Student: The target is a DUF3137 domain-containing protein from Bacteroides acidifaciens: MSNISIINSDRSFAIRFFNFKYNDDSDYNYFQYKLCIENATFKVSTDTYSFVDELYRFRENLISFLRKEIKIIHFAPLEGMWQIKLSWRDAEIISLEGGISDIENIRSSLEFHVFLSIRDLLKTAKELGDFLLLYNKKSI

The starting antibody Fv is: VH: QVQLQQSGAELMKPGASVKISCKATGYNITNFFTEWVKQRPGHGLEWIGEILVGRGKTNYNEKFKGKATFTADTSSNTAYMQLSSLTSEDSAVYYCARASIFLAGRERYWGQGTSVTVSS VL: DIKMTQSPSSMYASLGERVTITCKASQDIEKYLSWFQQKPGKSPKTLIYRGSTLADGVPSRFSGSGSGQDYSLTISSLEYEDMGIYYCLQKYKRPYTFGSGTKLEIK

The predicted pose of the binder on its target:
């Protein structure tokens, strides 16, 4: 039941990552999981995956971004089904842009642009860090 | 519209090398595995391996390590497989296919195949 | 390596007949199994993925079933266009492996 989420301050928009299943196949270490994006108007979900090293890198980037050491984070899976971009709008407000699309022949897509506080993204970084720590304990 | 177009048939001598191309349209090869499959006359299909260009990942079936080498050219959206030290056992039709790990088994798009004939 | 045992290797069937082709895996593959059709001189075409999901544009007379080690492809009412060779493929663990194929001919 471990979840990682990106939720804005008034909880009107959420991205949730859940139902993680670890796979260790040949030279690949990856998670399969579900992604859900929702607000009052829509709720969309898809099955997706991330290599373990991609999640570690995303956490490192979140921390560097929150320290103002980097200005932009791009996070996208290989198949281009969904992606997000985090950037600073000003000293305290974070812009979250992203989209999800159907990569089959139907070519439907959804795009969003919302704002987060530093506290909102700190919560995400903690959730991702706790998730990776739990994974590391079980894999050792 | 997703398509995979392979290079034409090859007649080769034993000991030579051949390079088969697989040009993708309708998607970016950096976002998907490209798989390679061998089909010998009167035999079934064998998975040779895969390349994930966007992550620098390759995986070869042990049977084909040293025989097959995968490369890609992202500017032309084309994957390649080179077969080295050809013998008559390498005579086959070779397919490329677009594949996805998390949608396992969803190999919706196959190339048309490339026939390689090795004769002395 | 996961061995896929496909049967029968060939069969003759009449128009409108129900046809069943089977694949048995040497271990549990958790429904990571696909079925392909290959017509003479053509590349393979995906029919079923994930054990039972019908691929886009595939007629509803095709269905897939099974779990664990045992999987089946069924054609509910055979049509002339269904002649060809049918293969299963497991994508549970690398190296991915195919069944040996089933040649379906109409008498």
């Amino acid at each position: 039941m471990s979840n990682i989420s990106i939720i804005n301050s008034d909880r009107s928009f959420a991205i949730r990552f859940f139902n993680f299943k670890y796979n260790d196949d040949s030279d690949y270490n990856y998670f399969q999981y579900k992604l859900c994006i929702e607000n009052a108007t829509f709720k969309v979900s898809t099955d997706t995956y991330s290599f373990v090293d991609e999640l570690y890198r995303f956490r490192e980037n979140l921390i560097s971004f929150l320290r103002k050491e980097i200005k932009i984070i791009h996070f996208a899976p290989l198949e281009g089904m969904w992606q997000i971009k985090l950037s600073w709008r000003d000293a305290e407000i974070i812009s979250l842009e992203g989209g999800i699309s159907d990569i089959e022949n139907i070519r439907s897509s959804l795009e969003f642009h919302v704002f987060l506080s530093i506290r909102d993204l700190l919560k995400t970084a903690k959730e991702l860090g706790d998730f990776l720590l739990l994974y590391n304990k079980k894999s050792i | 519209q997703v398509q995979l177009q392979q290079s034409g048939a090859e007649l080769m001598k034993p000991g030579a090398s051949v390079k088969i191309s697989c040009k993708a349209t309708g998607y970016n090869i950096t976002n998907f595995f490209t798989e390679w499959v061998k089909q010998r006359p009167g035999h079934g299909l064998e998975w040779i391996g895969e390349i994930l260009v966007g992550r620098g990942k390759t995986n070869y079936n042990e049977k084909f390590k040293g025989k097959a080498t995968f490369t890609a050219d992202t500017s032309s959206n084309t994957a390649y497989m080179q077969l080295s030290s050809l013998t008559s056992e390498d005579s086959a039709v070779y397919y490329c296919a677009r594949a996805s790990i998390f949608l396992a088994g969803r190999e919706r798009y196959w190339g048309q195949g490339t026939s390689v004939t090795v004769s002395s | 390596d996961i061995k896929m045992t496909q049967s029968p290797s060939s069969m003759y069937a009449s128009l409108g007949e129900r046809v069943t082709i089977t694949c048995k895996a040497s271990q549990d593959i958790e429904k990571y199994l696909s079925w392909f059709q290959q017509k003479p001189g053509k590349s393979p075409k995906t029919l079923i993925y994930r054990g039972s999901t019908l691929a886009d544009g595939v007629p509803s007379r095709f269905s897939g079933s099974g779990s664990g080690q045992d999987y089946s492809l069924t054609i509910s009412s055979l049509e002339y266009e269904d002649m060809g060779i049918y293969y299963c493929l497991q994508k549970y663990k690398r190296p991915y492996t195919f069944g040996s194929g089933t040649k379906l001919e109409i008498k």

What is the site like?

Tutor: With each chain numbered sequentially, the target offers aromatic Y28, Y49 and F51 and aliphatic L78, among acidic residues such as D25, D47, E54, E79 and E104. All structures and binding effects here are computed, and would need experiments to confirm them.

Student: How does a mutant with heavy-chain R55V and N59W and light-chain R94F fare?

Tutor: Heavy-chain R55 forms a salt bridge with target E54, hydrogen-bonds to the A76 backbone and rests on L78. Heavy-chain N59 grazes target S26, D27 and Y28, while light-chain R94 pairs with target D25 and lies against S26 and Y28. The mutant is predicted to destabilize the complex greatly. No reliable pose emerges, possibly because both salt bridges are removed.

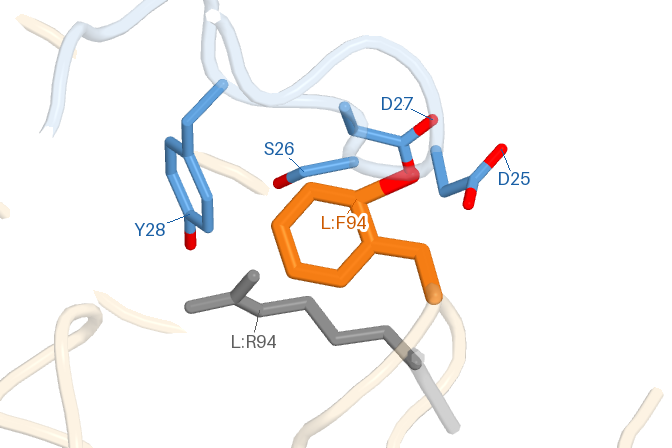
Light-chain R94F beside target D25 and Y28, with the old side chain gray, the new one orange and target residues blue. Only one of the repeated predictions is pictured each time, with dashes for its possible hydrogen bonds; some don't hold up in repeat predictions, and the text doesn't count them.

Student: What about heavy-chain R55G, F102H and R106T?

Tutor: Besides R55, this replaces F102, which lies against target D47, Y49 and E79, and R106, which pairs with target E104. It is computed to be unfavorable. Its placement is uncertain, but losing two positive charges probably suits this acidic surface poorly.

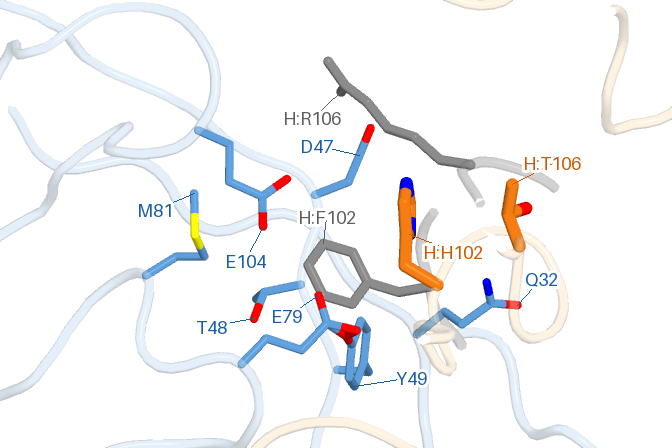
Heavy-chain F102H and R106T with target D47, Y49, E79 and E104.

Student: And heavy-chain R55I alone?

Tutor: This isolates the arginine that reaches target E54, A76 and L78. The edit is predicted to diminish binding, and leaves no dependable pose. Isoleucine is hydrophobic but can supply neither the salt bridge nor the side-chain hydrogen bond, which suggests those matter.

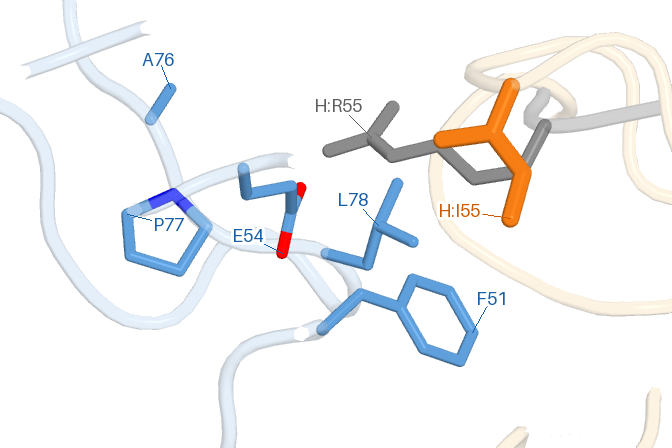
Heavy-chain R55I with target E54, A76 and L78.

Student: What does heavy-chain F32Q do?

Tutor: The F32 ring sits against target E79. This mutant underperforms in silico. It has no clear pose, though a flexible, polar glutamine may be a poor substitute for a broad packing surface.

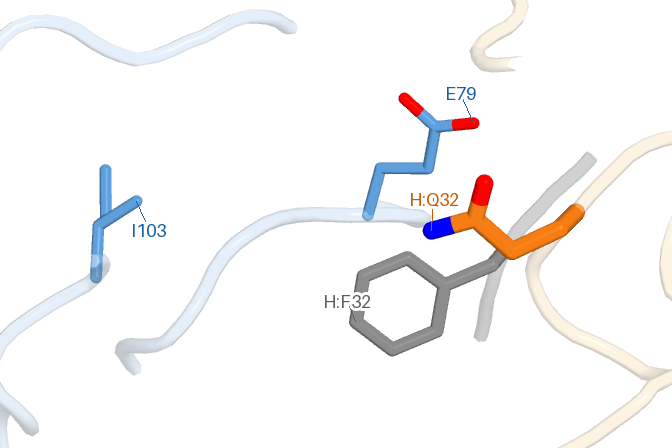
Heavy-chain F32Q with target E79 and I103.

Student: And heavy-chain F32E?

Tutor: The same ring beside target E79 becomes an acid. That is predicted to be severely damaging. The geometry is unresolved, but repulsion from E79 could explain why glutamate fares worse than neutral glutamine.

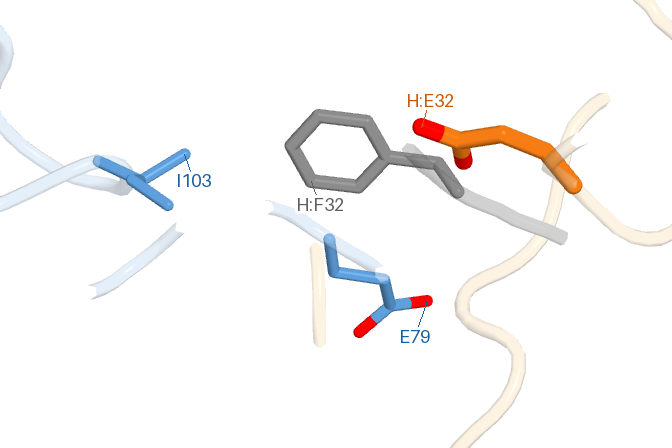
Heavy-chain F32E with target E79 and I103.

Student: How about heavy-chain T30K, R55N and R108E?

Tutor: T30 brushes target L78, R55 engages target E54, A76 and L78, and R108 has no lasting contact. Together the edits are computed to be strongly unfavorable, with no trustworthy pose. Losing R55 is a plausible contributor, although the effects cannot be separated.

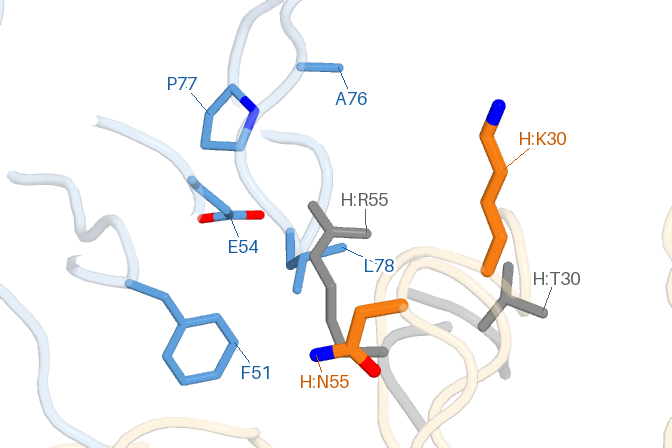
Heavy-chain R55N and T30K with target E54, A76 and L78.

Student: What happens with heavy-chain N59P?

Tutor: N59 only skims target S26, D27 and Y28. Proline is predicted to be tolerated without a gain, so the starting design remains the current lead. Its ring settles against target Y28, and the asparagine's faint contacts seem dispensable.

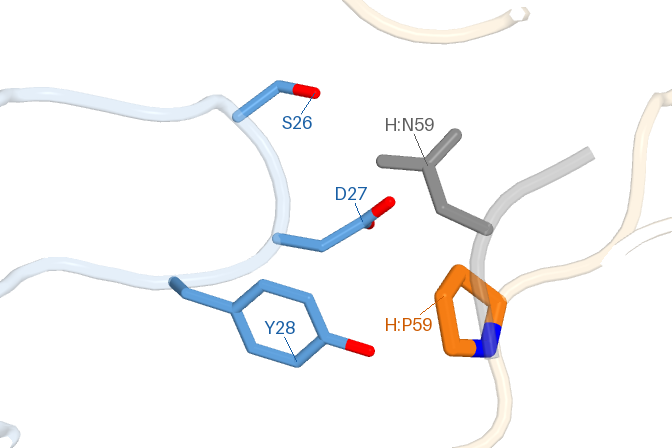
Heavy-chain N59P with target S26, D27 and Y28.

Student: And heavy-chain G54L?

Tutor: G54 makes no consistent target contact. The edit is computed to be about neutral and is not kept. Leucine reaches target L78 and the antibody shifts, so heavy-chain R55 gains a salt bridge with target D53. However, heavy-chain N31 loses target E79 and heavy-chain L52 loses target F51, so gains and losses may cancel.

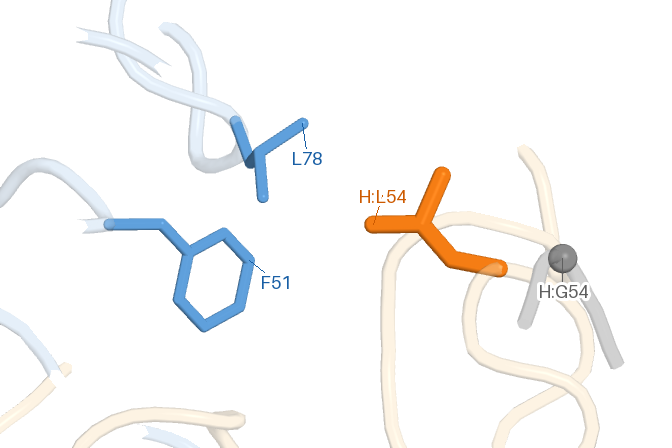
Heavy-chain G54L with target F51 and L78, the old binder superimposed on the new pose.

Student: What about heavy-chain E107R?

Tutor: E107, in CDR-H3, has no stable partner on the target. The edit is predicted to boost binding, and this mutant becomes the current lead. Arginine only brushes target M81 and E104, while heavy-chain F33 gains packing against target F51. Reversing a negative charge near an acidic surface may matter more than any direct contact.

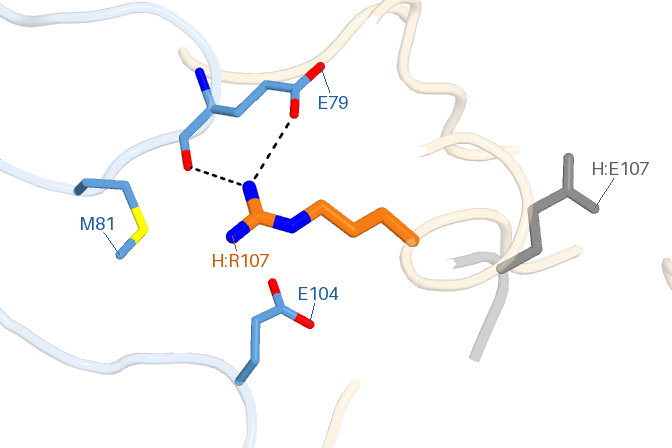
Heavy-chain E107R with target E79, M81 and E104.

Student: On that background, what do heavy-chain F33M, L52S and R55P do?

Tutor: F33 touches target Y28 and F51, L52 covers target F51 and L78, and R55 still pairs with target E54. The mutant underperforms badly in silico and finds no convincing pose. Stripping hydrophobic packing and a salt bridge together is a likely cause, and proline may also distort CDR-H2.

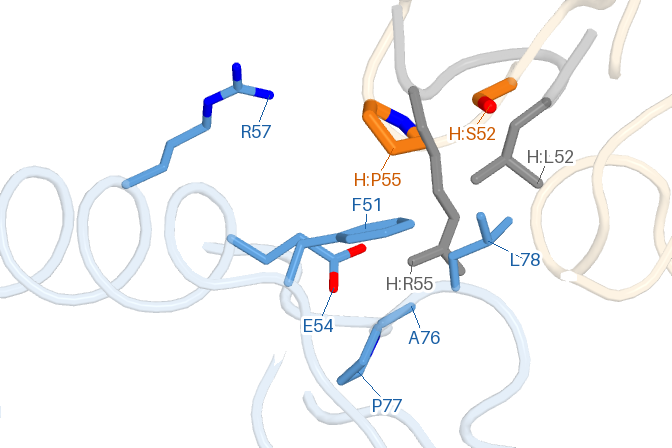
Heavy-chain R55P and L52S with target F51, E54 and L78.

Student: And heavy-chain R55Y and I101K with light-chain K93L?

Tutor: Heavy-chain R55 holds target E54, heavy-chain I101 lies on target Y30 and F51, and light-chain K93 grazes target S26. The combination is predicted to diminish binding sharply. New contacts cannot be assigned, but beyond losing the arginine, placing a charged lysine on an aromatic patch may be costly.

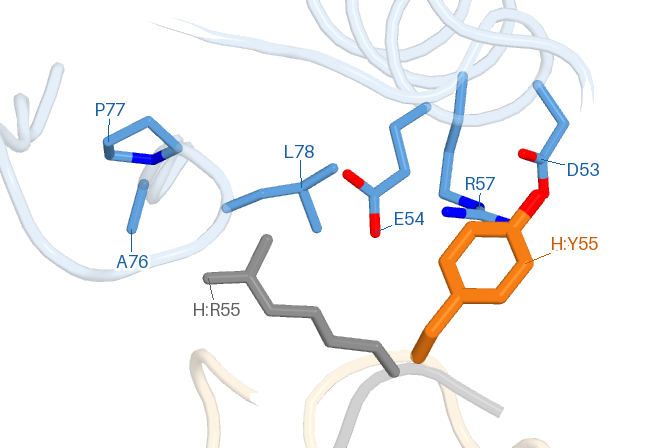
Heavy-chain R55Y with target D53, E54 and L78, the mutant superimposed on the earlier pose.

Student: How do heavy-chain N31S, F32L and R107K fare?

Tutor: N31 shares a backbone hydrogen bond with target E79 and touches G80. F32 also meets target E79, and R107 skims target M81 and E104. These edits are predicted to destabilize the complex. In a shifted pose, leucine keeps the E79 contact, but serine lacks the backbone bond and lysine merely grazes E104. Heavy-chain F33 also loses target F51, so the smaller side chains may seat the loops less well.

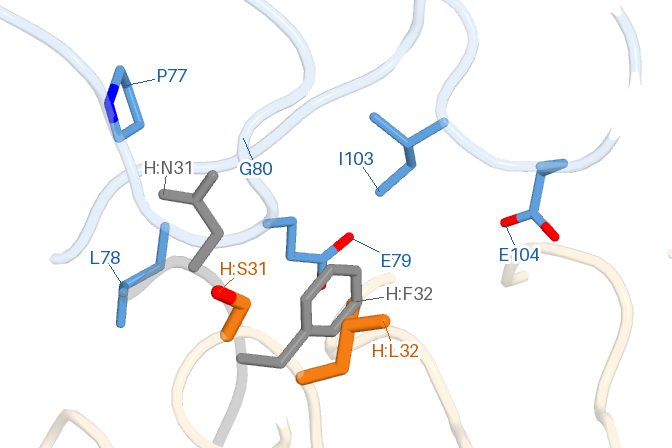
Heavy-chain N31S and F32L with target L78, E79 and G80.

Student: What about heavy-chain F33W, R98K and F102L?

Tutor: F33 contacts target Y28 and F51, R98 pairs with target E104, and F102 now lies against target Y30, Y49, L78 and E79. The mutant is computed to be highly unfavorable, with no settled pose. Tryptophan might crowd the interface while leucine underfills it, but neither edit is isolated.

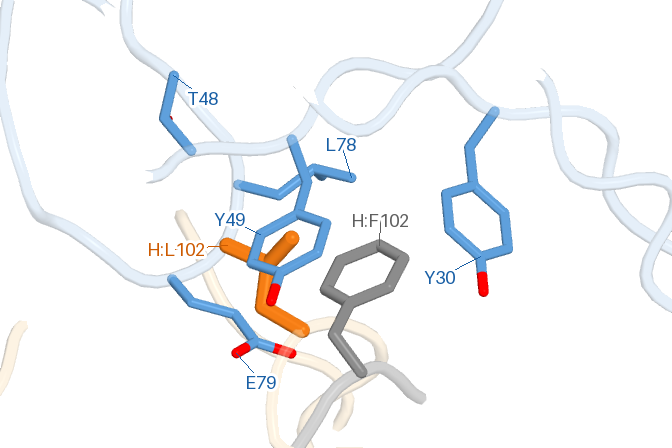
Heavy-chain F102L with target Y30, Y49, L78 and E79, the mutant superimposed on the earlier pose.

Student: And heavy-chain F33L, I101F and G105A?

Tutor: F33 rests on target Y28 and F51, I101 on target Y30 and F51, and G105 has no regular contact. This set is predicted to be highly advantageous, and all three edits enter the current lead. Heavy-chain F101 spans target Y28, Y30, Y49 and F51, and its backbone hydrogen-bonds to E79. The leucine just brushes target Y28, and the alanine has no steady partner. The pose shifts, with heavy-chain R55 trading target E54 and A76 for D53 and F51. Shrinking one side chain may let the new ring enter the aromatic cluster, though no single edit can take the credit.

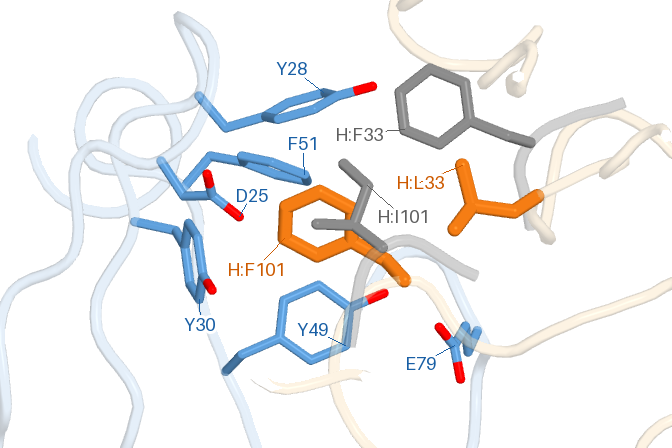
Heavy-chain I101F and F33L with target Y28, Y30, Y49 and F51.

Student: What follows from heavy-chain N31W, R55Y and R98H?

Tutor: N31 now hydrogen-bonds to the backbone of target L78, R55 engages target D53 and F51, and R98 has no persistent contact. The mutant is predicted to be very damaging. Tryptophan touches L78 without that bond, tyrosine meets target Y28 and F51 and hydrogen-bonds to D53, and histidine stays unengaged. Losing the D53 salt bridge, along with the bond from heavy-chain E50 to target Y28, may outweigh the added packing.

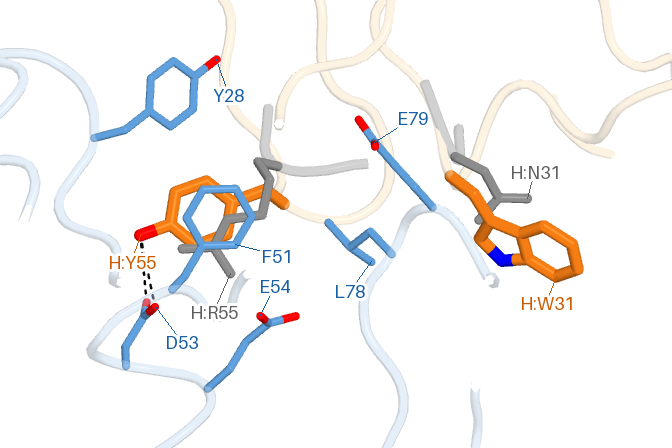
Heavy-chain R55Y and N31W with target Y28, F51, D53 and L78.

Student: And heavy-chain G54S and F101W with light-chain D56G?

Tutor: Heavy-chain G54 grazes target L78, heavy-chain F101 occupies the aromatic cluster, and light-chain D56 has no firm contact. This mutant underperforms in silico. Serine and tryptophan keep their predecessors' partners, and the new glycine's backbone bonds to target N105. Heavy-chain N31 loses its bond to target L78, but the contacts do not clearly explain the decline.

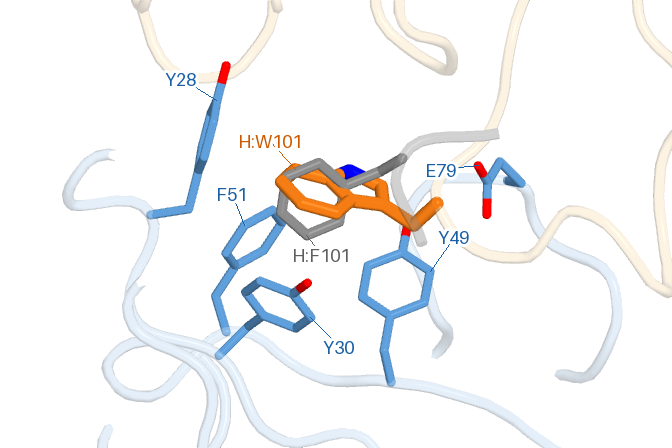
Heavy-chain F101W with target Y28, Y30, Y49 and F51.

Student: How about heavy-chain F102M with light-chain R50D and R94H?

Tutor: Heavy-chain F102 lies on target Q32, T48 and Y49, while light-chain R50 and R94 pair with target D47 and D25, respectively. The edits are predicted to be tolerated, with little change, so the current lead stays. Methionine covers target D47, T48 and Y49, histidine hydrogen-bonds to target S26, and aspartate finds no lasting partner. These contacts, plus a backbone bond from heavy-chain F101 to target Q32, may offset the lost salt bridges.

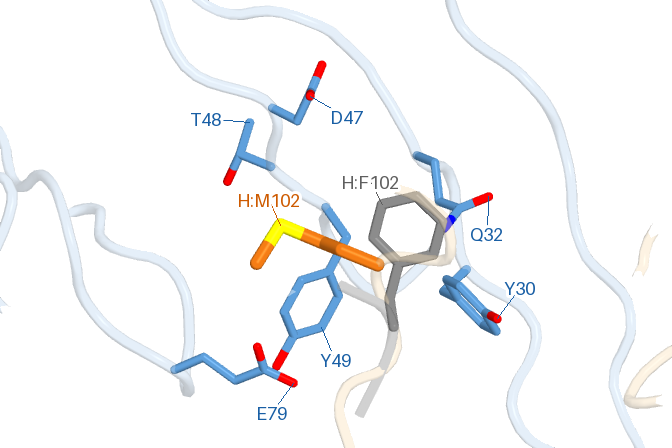
Heavy-chain F102M with target Q32, D47, T48 and Y49.

Student: Which design is best overall?

Tutor: The one carrying heavy-chain F33L, I101F, G105A and E107R. It far outperforms the start in silico, with moderate confidence in its modelled interface: VH: QVQLQQSGAELMKPGASVKISCKATGYNITNFLTEWVKQRPGHGLEWIGEILVGRGKTNYNEKFKGKATFTADTSSNTAYMQLSSLTSEDSAVYYCARASFFLAARRRYWGQGTSVTVSS VL: DIKMTQSPSSMYASLGERVTITCKASQDIEKYLSWFQQKPGKSPKTLIYRGSTLADGVPSRFSGSGSGQDYSLTISSLEYEDMGIYYCLQKYKRPYTFGSGTKLEIK

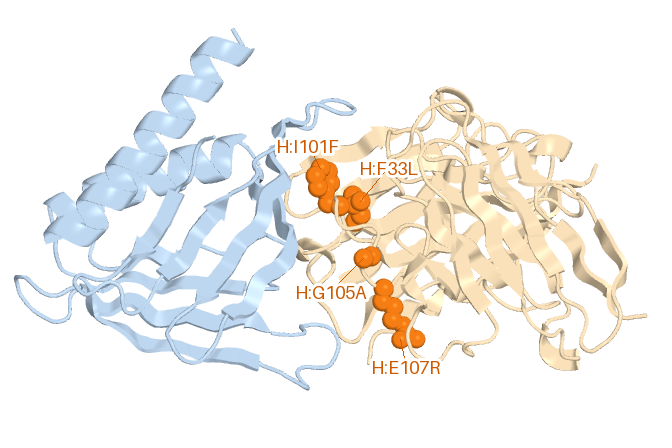
The whole final complex, with the target pale blue, the binder pale orange and side chains that differ from the start as orange spheres.

Student: So what does this target want from a binder?

Tutor: The predictions favor an aromatic core with positive charge around it. Phenylalanine at heavy-chain 101, accompanied by leucine at 33, fits target Y28, Y30, Y49 and F51. Arginine is favored at heavy-chain 55, reaching target D53 or E54, and at heavy-chain 107, near target E104. Heavy-chain N31 and F32 supply a hydrogen bond and packing at target L78 and E79, while heavy-chain L52 and F102 extend the hydrophobic contact.

They disfavor replacing heavy-chain R55 or putting glutamine or, especially, glutamate at heavy-chain 32. Lysine and tryptophan at heavy-chain 101 also look doubtful, though both appear only alongside other edits. Not every salt bridge seems essential, since those of light-chain R50 and R94 can be traded, in one combination, at little predicted cost.